Student: The target is a CBS domain-containing protein from Gammaproteobacteria.

Target sequence: MRHMPTVTEMMTAFPVHVEEAISLDDALHLMKEHRCHHLPVLNHHDVVGLLTLADIELARQPGHSARDIKELTVGDMCQRSVPQVDLHIRLDVVLDMMADEGLDAVLIMRHDRLAGILTAQDACRGFAHWLKKEYLPDNDPSVA

Starting minibinder: MSRAEAERVFGAQIEEALRRLRAIRADPLADSVTLAYVRALEGFLSGDELLELDLDDPDAQRAMARALERVARYIDRVERELRRRRQ

Computed backbone of the complex, before any changes:
């Protein structure tokens, strides 16, 4: 029987995350250190939003705003309307949501706590892996 | 691995990671960015959320193993940096 890949298989579990009070410079350091472009934003255990590399780059544009970048925090720049779905949601439902709403990432939750993040890039990588499993079988002795 | 064996193996890795993270958090040479993420990792690894993954599924076991390996590599890197700062 064929098995649909799960959100757990495709997501990045244990994502690097930050609190609202952290500076954009520190958040950028974390993105570089962990080679990621999306940071979930939490206050204690509560999801506040999502900070992306694009959000930081927008805040750092030269010749705009008189504000010093050191004055900006994650809370000042993060996206507050980021979809959150339960870990047990079907993968196809989440992927349809991402496509229909133009979402680059969705936060994966379990009992109101962050469990992971599913990015569009994760979905591409996961689908490529699934295609290889389905169409490029290895050591298959069976015959039709 | 069986679910019971996966829980034992991953549980041991989590306990060791938590022990090392707590030591990093207590280290006076750890900078503010390191402390912020170490505290977040401790909270994440201490939760019961990890036991709610379907560890009967081999793909879920592989995802957990990869995640714990990333955590271990991060911890290794921080410990090396702290030793360097003492020298």
């Amino acid at each position: 029987m064929r098995h649909m890949p799960t959100v757990t298989e495709m997501m990045t579990a244990f994502p690097v995350h930050v609190e609202e009070a952290i500076s954009l410079d520190d958040a950028l350091h974390l993105m570089k250190e962990h080679r990621c472009h999306h940071l979930p934003v939490l206050n204690h255990h509560d999801v506040v939003g999502l900070l992306t590399l694009a959000d930081i780059e927008l805040a750092r544009q030269p010749g705009h705003s008189a504000r010093d970048i050191k004055e900006l925090t994650v809370g000042d720049m993060c996206q507050r309307s980021v979809p959150q779905v339960d870990l047990h949601i079907r993968l196809d439902v989440v992927l349809d949501m991402m496509a229909d709403e133009g979402l680059d990432a969705v936060l994966i939750m379990r009992h109101d706590r962050l469990a992971g993040i599913l990015t569009a890039q994760d979905a591409c990588r996961g689908f490529a892996h699934w295609l290889k499993k389905e169409y490029l079988p290895d050591n298959d002795p069976s015959v039709a | 691995m069986s679910r019971a064996e996966a829980e034992r193996v991953f549980g041991a890795q989590i306990e060791e990671a938590l022990r090392r993270l707590r030591a990093i958090r207590a280290d006076p040479l750890a900078d503010s960015v390191t402390l912020a993420y170490v505290r977040a990792l401790e909270g994440f690894l201490s939760g019961d959320e990890l036991l709610e993954l379907d560890l009967d599924d081999p793909d879920a076991q592989r995802a957990m193993a990869r995640a714990l390996e990333r955590v271990a590599r991060y911890i290794d890197r921080v410990e090396r940096e702290l030793r360097r700062r003492r020298q």

All structures and binding outcomes here are computed, not measured.

The first round is A67K, at a binder alanine resting against target A13 and F14. How would the mutant fare?

Tutor: It is predicted to bind worse, so the starting design remains the template, the best so far. Its placement is uncertain, but lysine may be too bulky here.

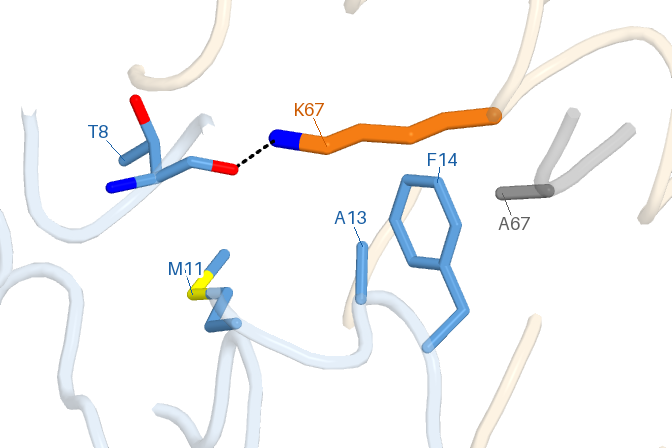
A67K is shown with the old side chain gray, the new one orange, and target T8, M11, A13 and F14 blue. These views use one predicted model apiece and draw its polar contacts as dashes; only those that persist from model to model count as bonds in the text.

Student: Binder Y37 lies against target V16, L30 and H34. True or false: Y37F weakens binding.

Tutor: True, by prediction, so tyrosine stays. No reliable pose shows why, though the missing hydroxyl presumably matters.

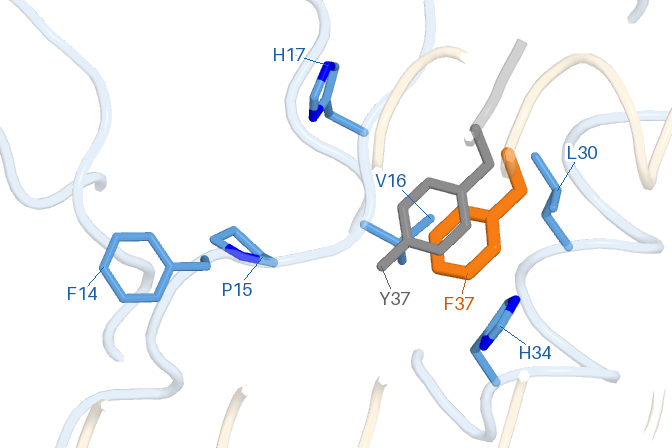
Y37F is shown with target V16, H17, L30 and H34.

Student: Binder D59, in helix 3, touches the similarly charged target E9. How would binding shift with D59K?

Tutor: It is expected to weaken, so we keep aspartate. The charge reversal looks attractive on paper, and without a dependable structure the loss is unexplained.

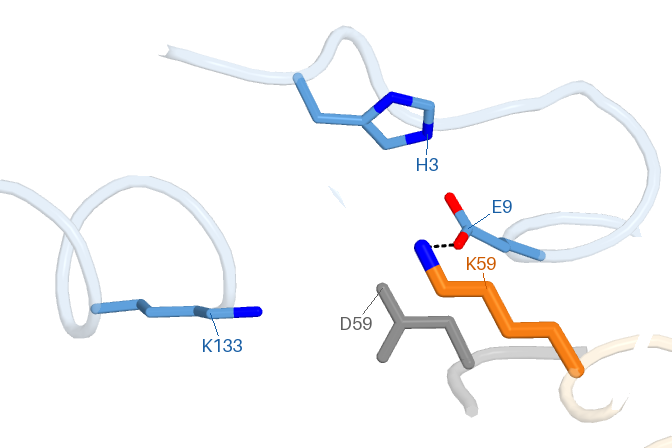
D59K is shown with target H3, E9 and K133.

Student: Binder R70 hydrogen-bonds to the backbone of target A13. How would R70S compare with the template?

Tutor: Worse, the prediction says, so arginine remains. The new geometry is uncertain, but serine is probably too short to make that bond.

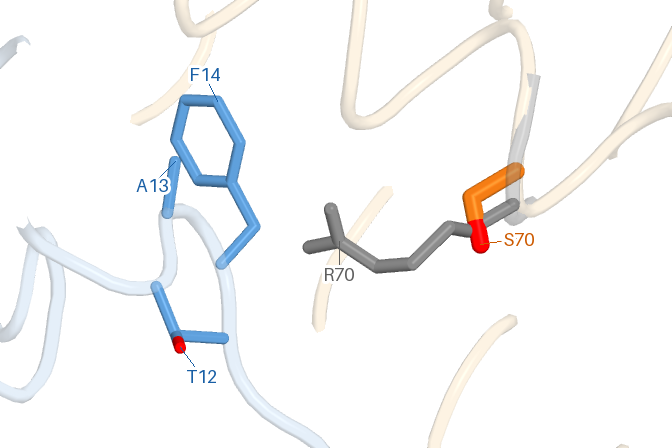
R70S is shown with target T12, A13 and F14.

Student: Back to binder D59, beside target E9. True or false: D59L weakens binding.

Tutor: False; predicted binding barely moves, and the template stands. Leucine finds no lasting partner, and binder E52 and L53 lose contact with target R110, H111 and L87. Those losses may offset any relief from repulsion.

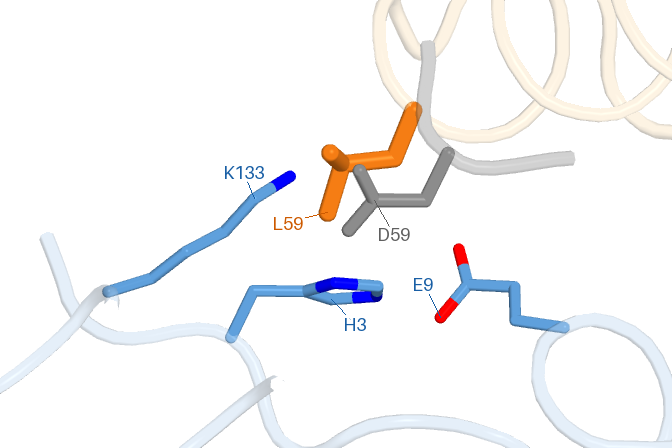
D59L is shown with target H3, E9 and K133.

Student: Binder loop residue E49 forms a salt bridge with target R113. What would E49P do to binding?

Tutor: It is predicted to strengthen greatly, making this the new template. Proline settles against target F14. Binder S32 and the A40 backbone gain hydrogen bonds to target D26 and H17, and binder A36 meets target I22, although binder E52 leaves target R110 and H111. A nonpolar residue on the aromatic ring may seat the whole binder better.

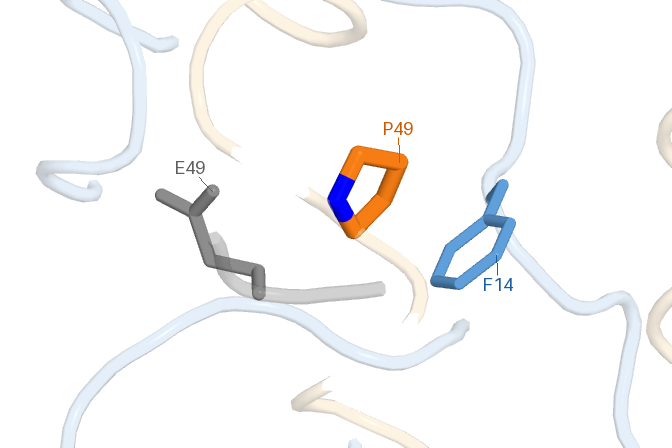
E49P is shown with target F14, the old binder overlaid on the new pose.

Student: Binder V33, in helix 2, touches target D26, H29 and L30. How would a V33A binder fare?

Tutor: About level with the template in predicted binding, so valine stays. Alanine keeps target D26 and H29 but misses L30, suggesting that contact is dispensable.

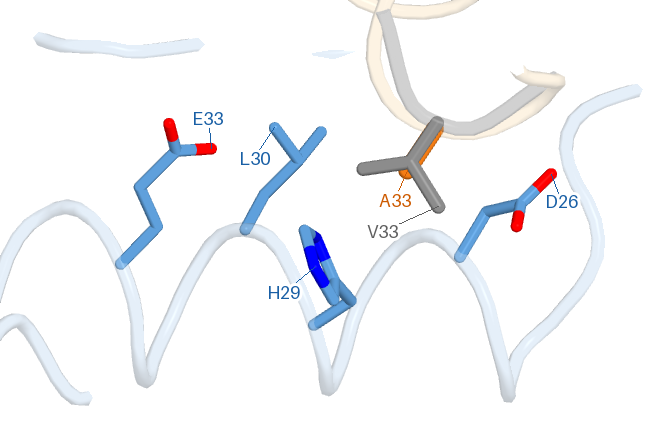
V33A is shown with target D26, H29, L30 and E33.

Student: Binder Y37 still covers target V16, L30 and H34. True or false: Y37E weakens binding.

Tutor: True, and the predicted loss is large, so the mutation is dropped. Glutamate touches target L30 and hydrogen-bonds to H34 but loses V16, while binder S32, A36 and F44 also lose contacts. A charged group probably suits this partly hydrophobic patch poorly.

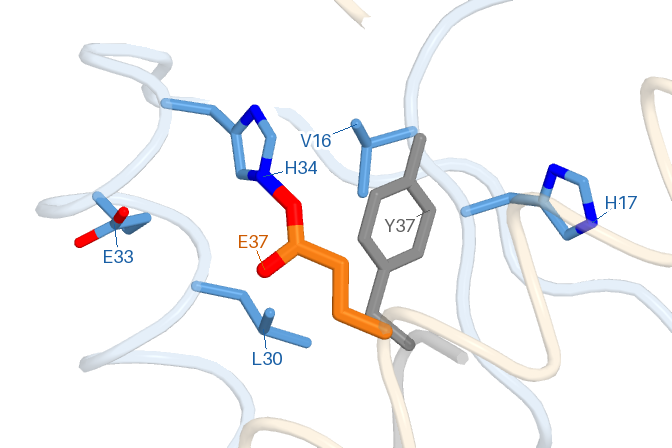
Y37E is shown with target V16, L30, E33 and H34.

Student: Binder A60, in helix 3, only grazes target T8. How would binding respond to A60G?

Tutor: It is expected to strengthen, and A60G joins the template. Glycine also just brushes target T8, but binder D59 now reaches that threonine. The binder's L51 backbone hydrogen-bonds to target H111, while binder L53 leaves target L87. Removing the methyl may let the helix settle closer.

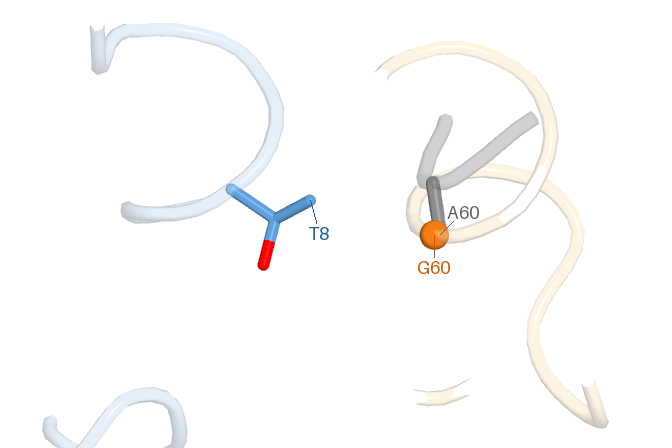
A60G is shown with target T8.

Student: With binder G60 scarcely meeting target T8, how would G60N fare against the template?

Tutor: Far worse in the prediction, so glycine stays. Asparagine presses against target T8, while binder Y37 loses target H17 and binder F44 loses target L42 and H45. Bulk here may shift the binder, consistent with glycine also beating alanine.

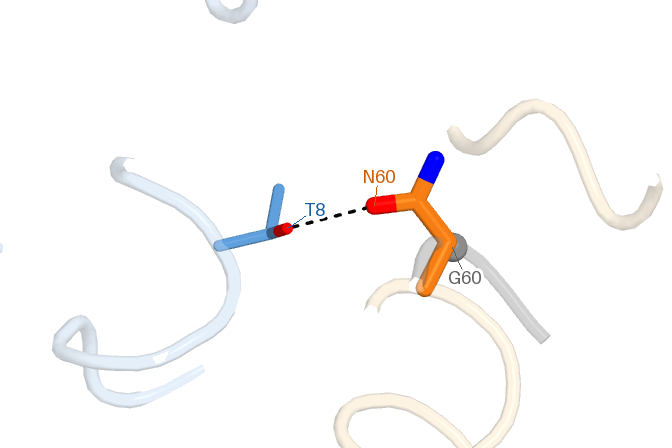
G60N is shown with target T8.

Student: In this template, binder Y37 contacts target V16, H17, L30 and H34. True or false: Y37E weakens binding here.

Tutor: True; computed binding falls sharply, and we keep tyrosine. Glutamate touches target H34 and the negatively charged E33, and the binder's hydrogen bonds to target D26 and H17 disappear. Losing the ring is probably the shared problem in both Y37E rounds, perhaps compounded here by repulsion.

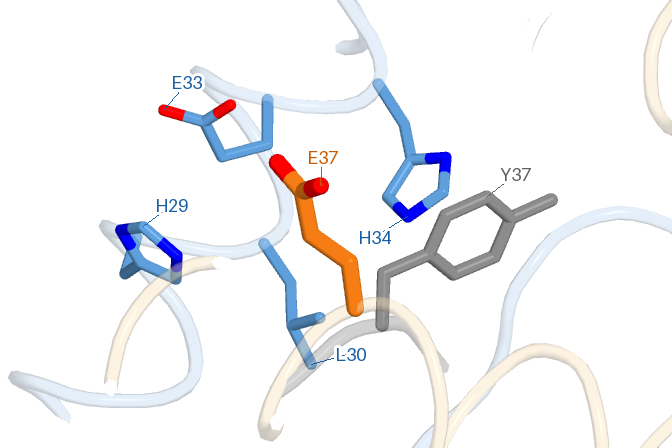
Y37E is shown with target H29, L30, E33 and H34, the old binder overlaid on the new pose.

Student: Binder G43, in helix 2, lightly brushes target H44. How would G43E shift binding?

Tutor: Little change is predicted, so the template holds. Glutamate hydrogen-bonds to target H44 and binder L53 regains target L87, but binder F44 loses target L42 and H45. The gains and losses may cancel.

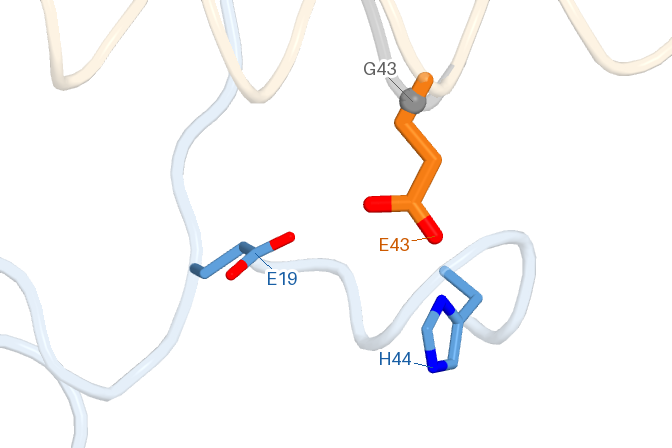
G43E is shown with target E19 and H44.

Student: Binder P49 rests on target F14. Were the binder to carry P49V, how would it compare?

Tutor: Its expected binding matches the template's, and proline stays. Valine also sits on target F14, though hydrogen bonds to target H45 and R113 are lost elsewhere. This suggests that a compact nonpolar side chain matters more than proline's rigidity.

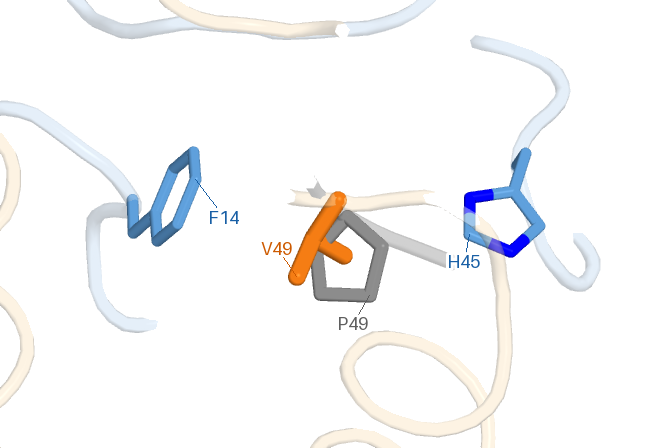
P49V is shown with target F14 and H45.

Student: Binder V33 sits against target D26, H29 and L30. True or false: V33K weakens binding.

Tutor: True, as modelled, so it is not kept. Lysine forms a salt bridge with target D26 and still touches H29, but loses L30, and binder A40 no longer nestles against target H17. The bridge may not repay the cost of accommodating a long, charged chain.

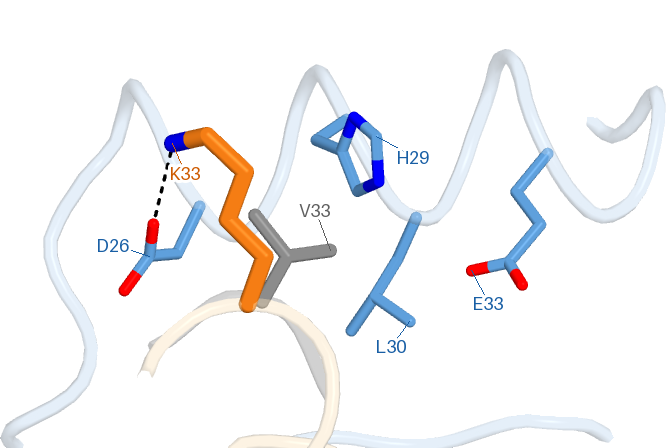
V33K is shown with target D26, H29, L30 and E33.

Student: Binder loop residue E52 now touches target F14 and R113 and hydrogen-bonds to H45. How would binding change with E52L?

Tutor: It is predicted to strengthen, and E52L enters the template. Leucine lies against target F14, R113 and A115. A hydrophobic side chain probably fits this surface better, enough to outweigh lost contacts with target H45, D26 and H17.

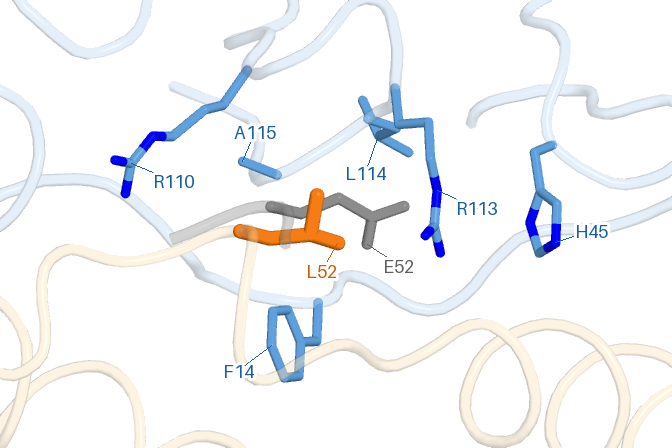
E52L is shown with target F14, H45, R113 and A115.

Student: Binder V33 still meets target D26, H29 and L30. How would V33A fare on this template?

Tutor: About the same, by prediction, so valine is retained. Alanine keeps target D26 and H29, and binder S32 recovers its hydrogen bond to target D26. Either small nonpolar residue seems adequate.

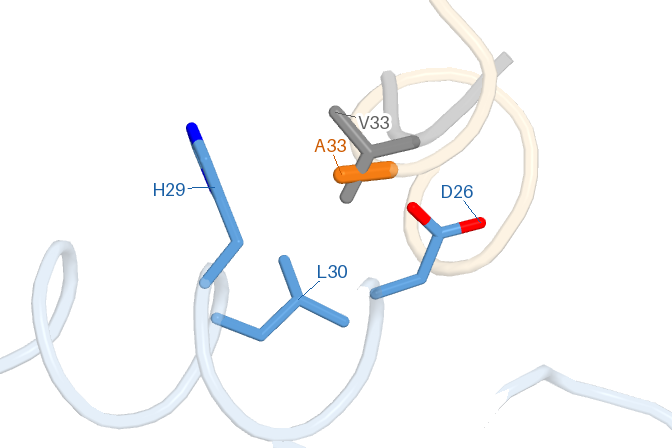
V33A is shown with target D26, H29 and L30.

Student: Which design ranks highest overall?

Tutor: The one carrying E49P+A60G+E52L. It is predicted to bind far better than the start, with a confidently modelled interface.

Its sequence is: MSRAEAERVFGAQIEEALRRLRAIRADPLADSVTLAYVRALEGFLSGDPLLLLDLDDPDGQRAMARALERVARYIDRVERELRRRRQ

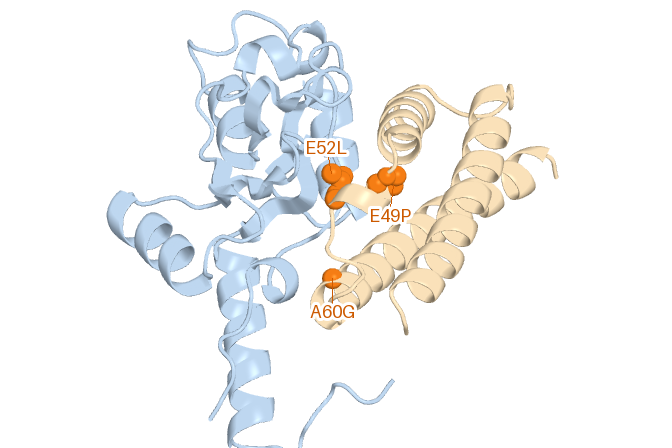
The whole final complex is shown with the target pale blue, the binder pale orange, and side chains that differ from the start as orange spheres.

Student: What does this target want from a binder?

Tutor: The predictions favor nonpolar cover around target F14, supplied by binder F44, P49, L52, L53, M64 and A67. Proline or valine at 49 and leucine at 52 are preferred to glutamate. They also favor tyrosine at binder position 37, against target V16, L30 and H34, and arginine at 70, reaching the backbone of target A13. Binder D54 and R77 form modelled salt bridges with target R110 and E33, though no round tests them.

Elsewhere on the binder, the predictions favor small residues: glycine at 60, alanine at 67, and valine or alanine at 33. They argue against asparagine at 60, phenylalanine or especially glutamate at 37, and lysine at 33, 59 or 67. A new salt bridge or hydrogen bond alone is no assurance of better predicted binding, as V33K and G43E show.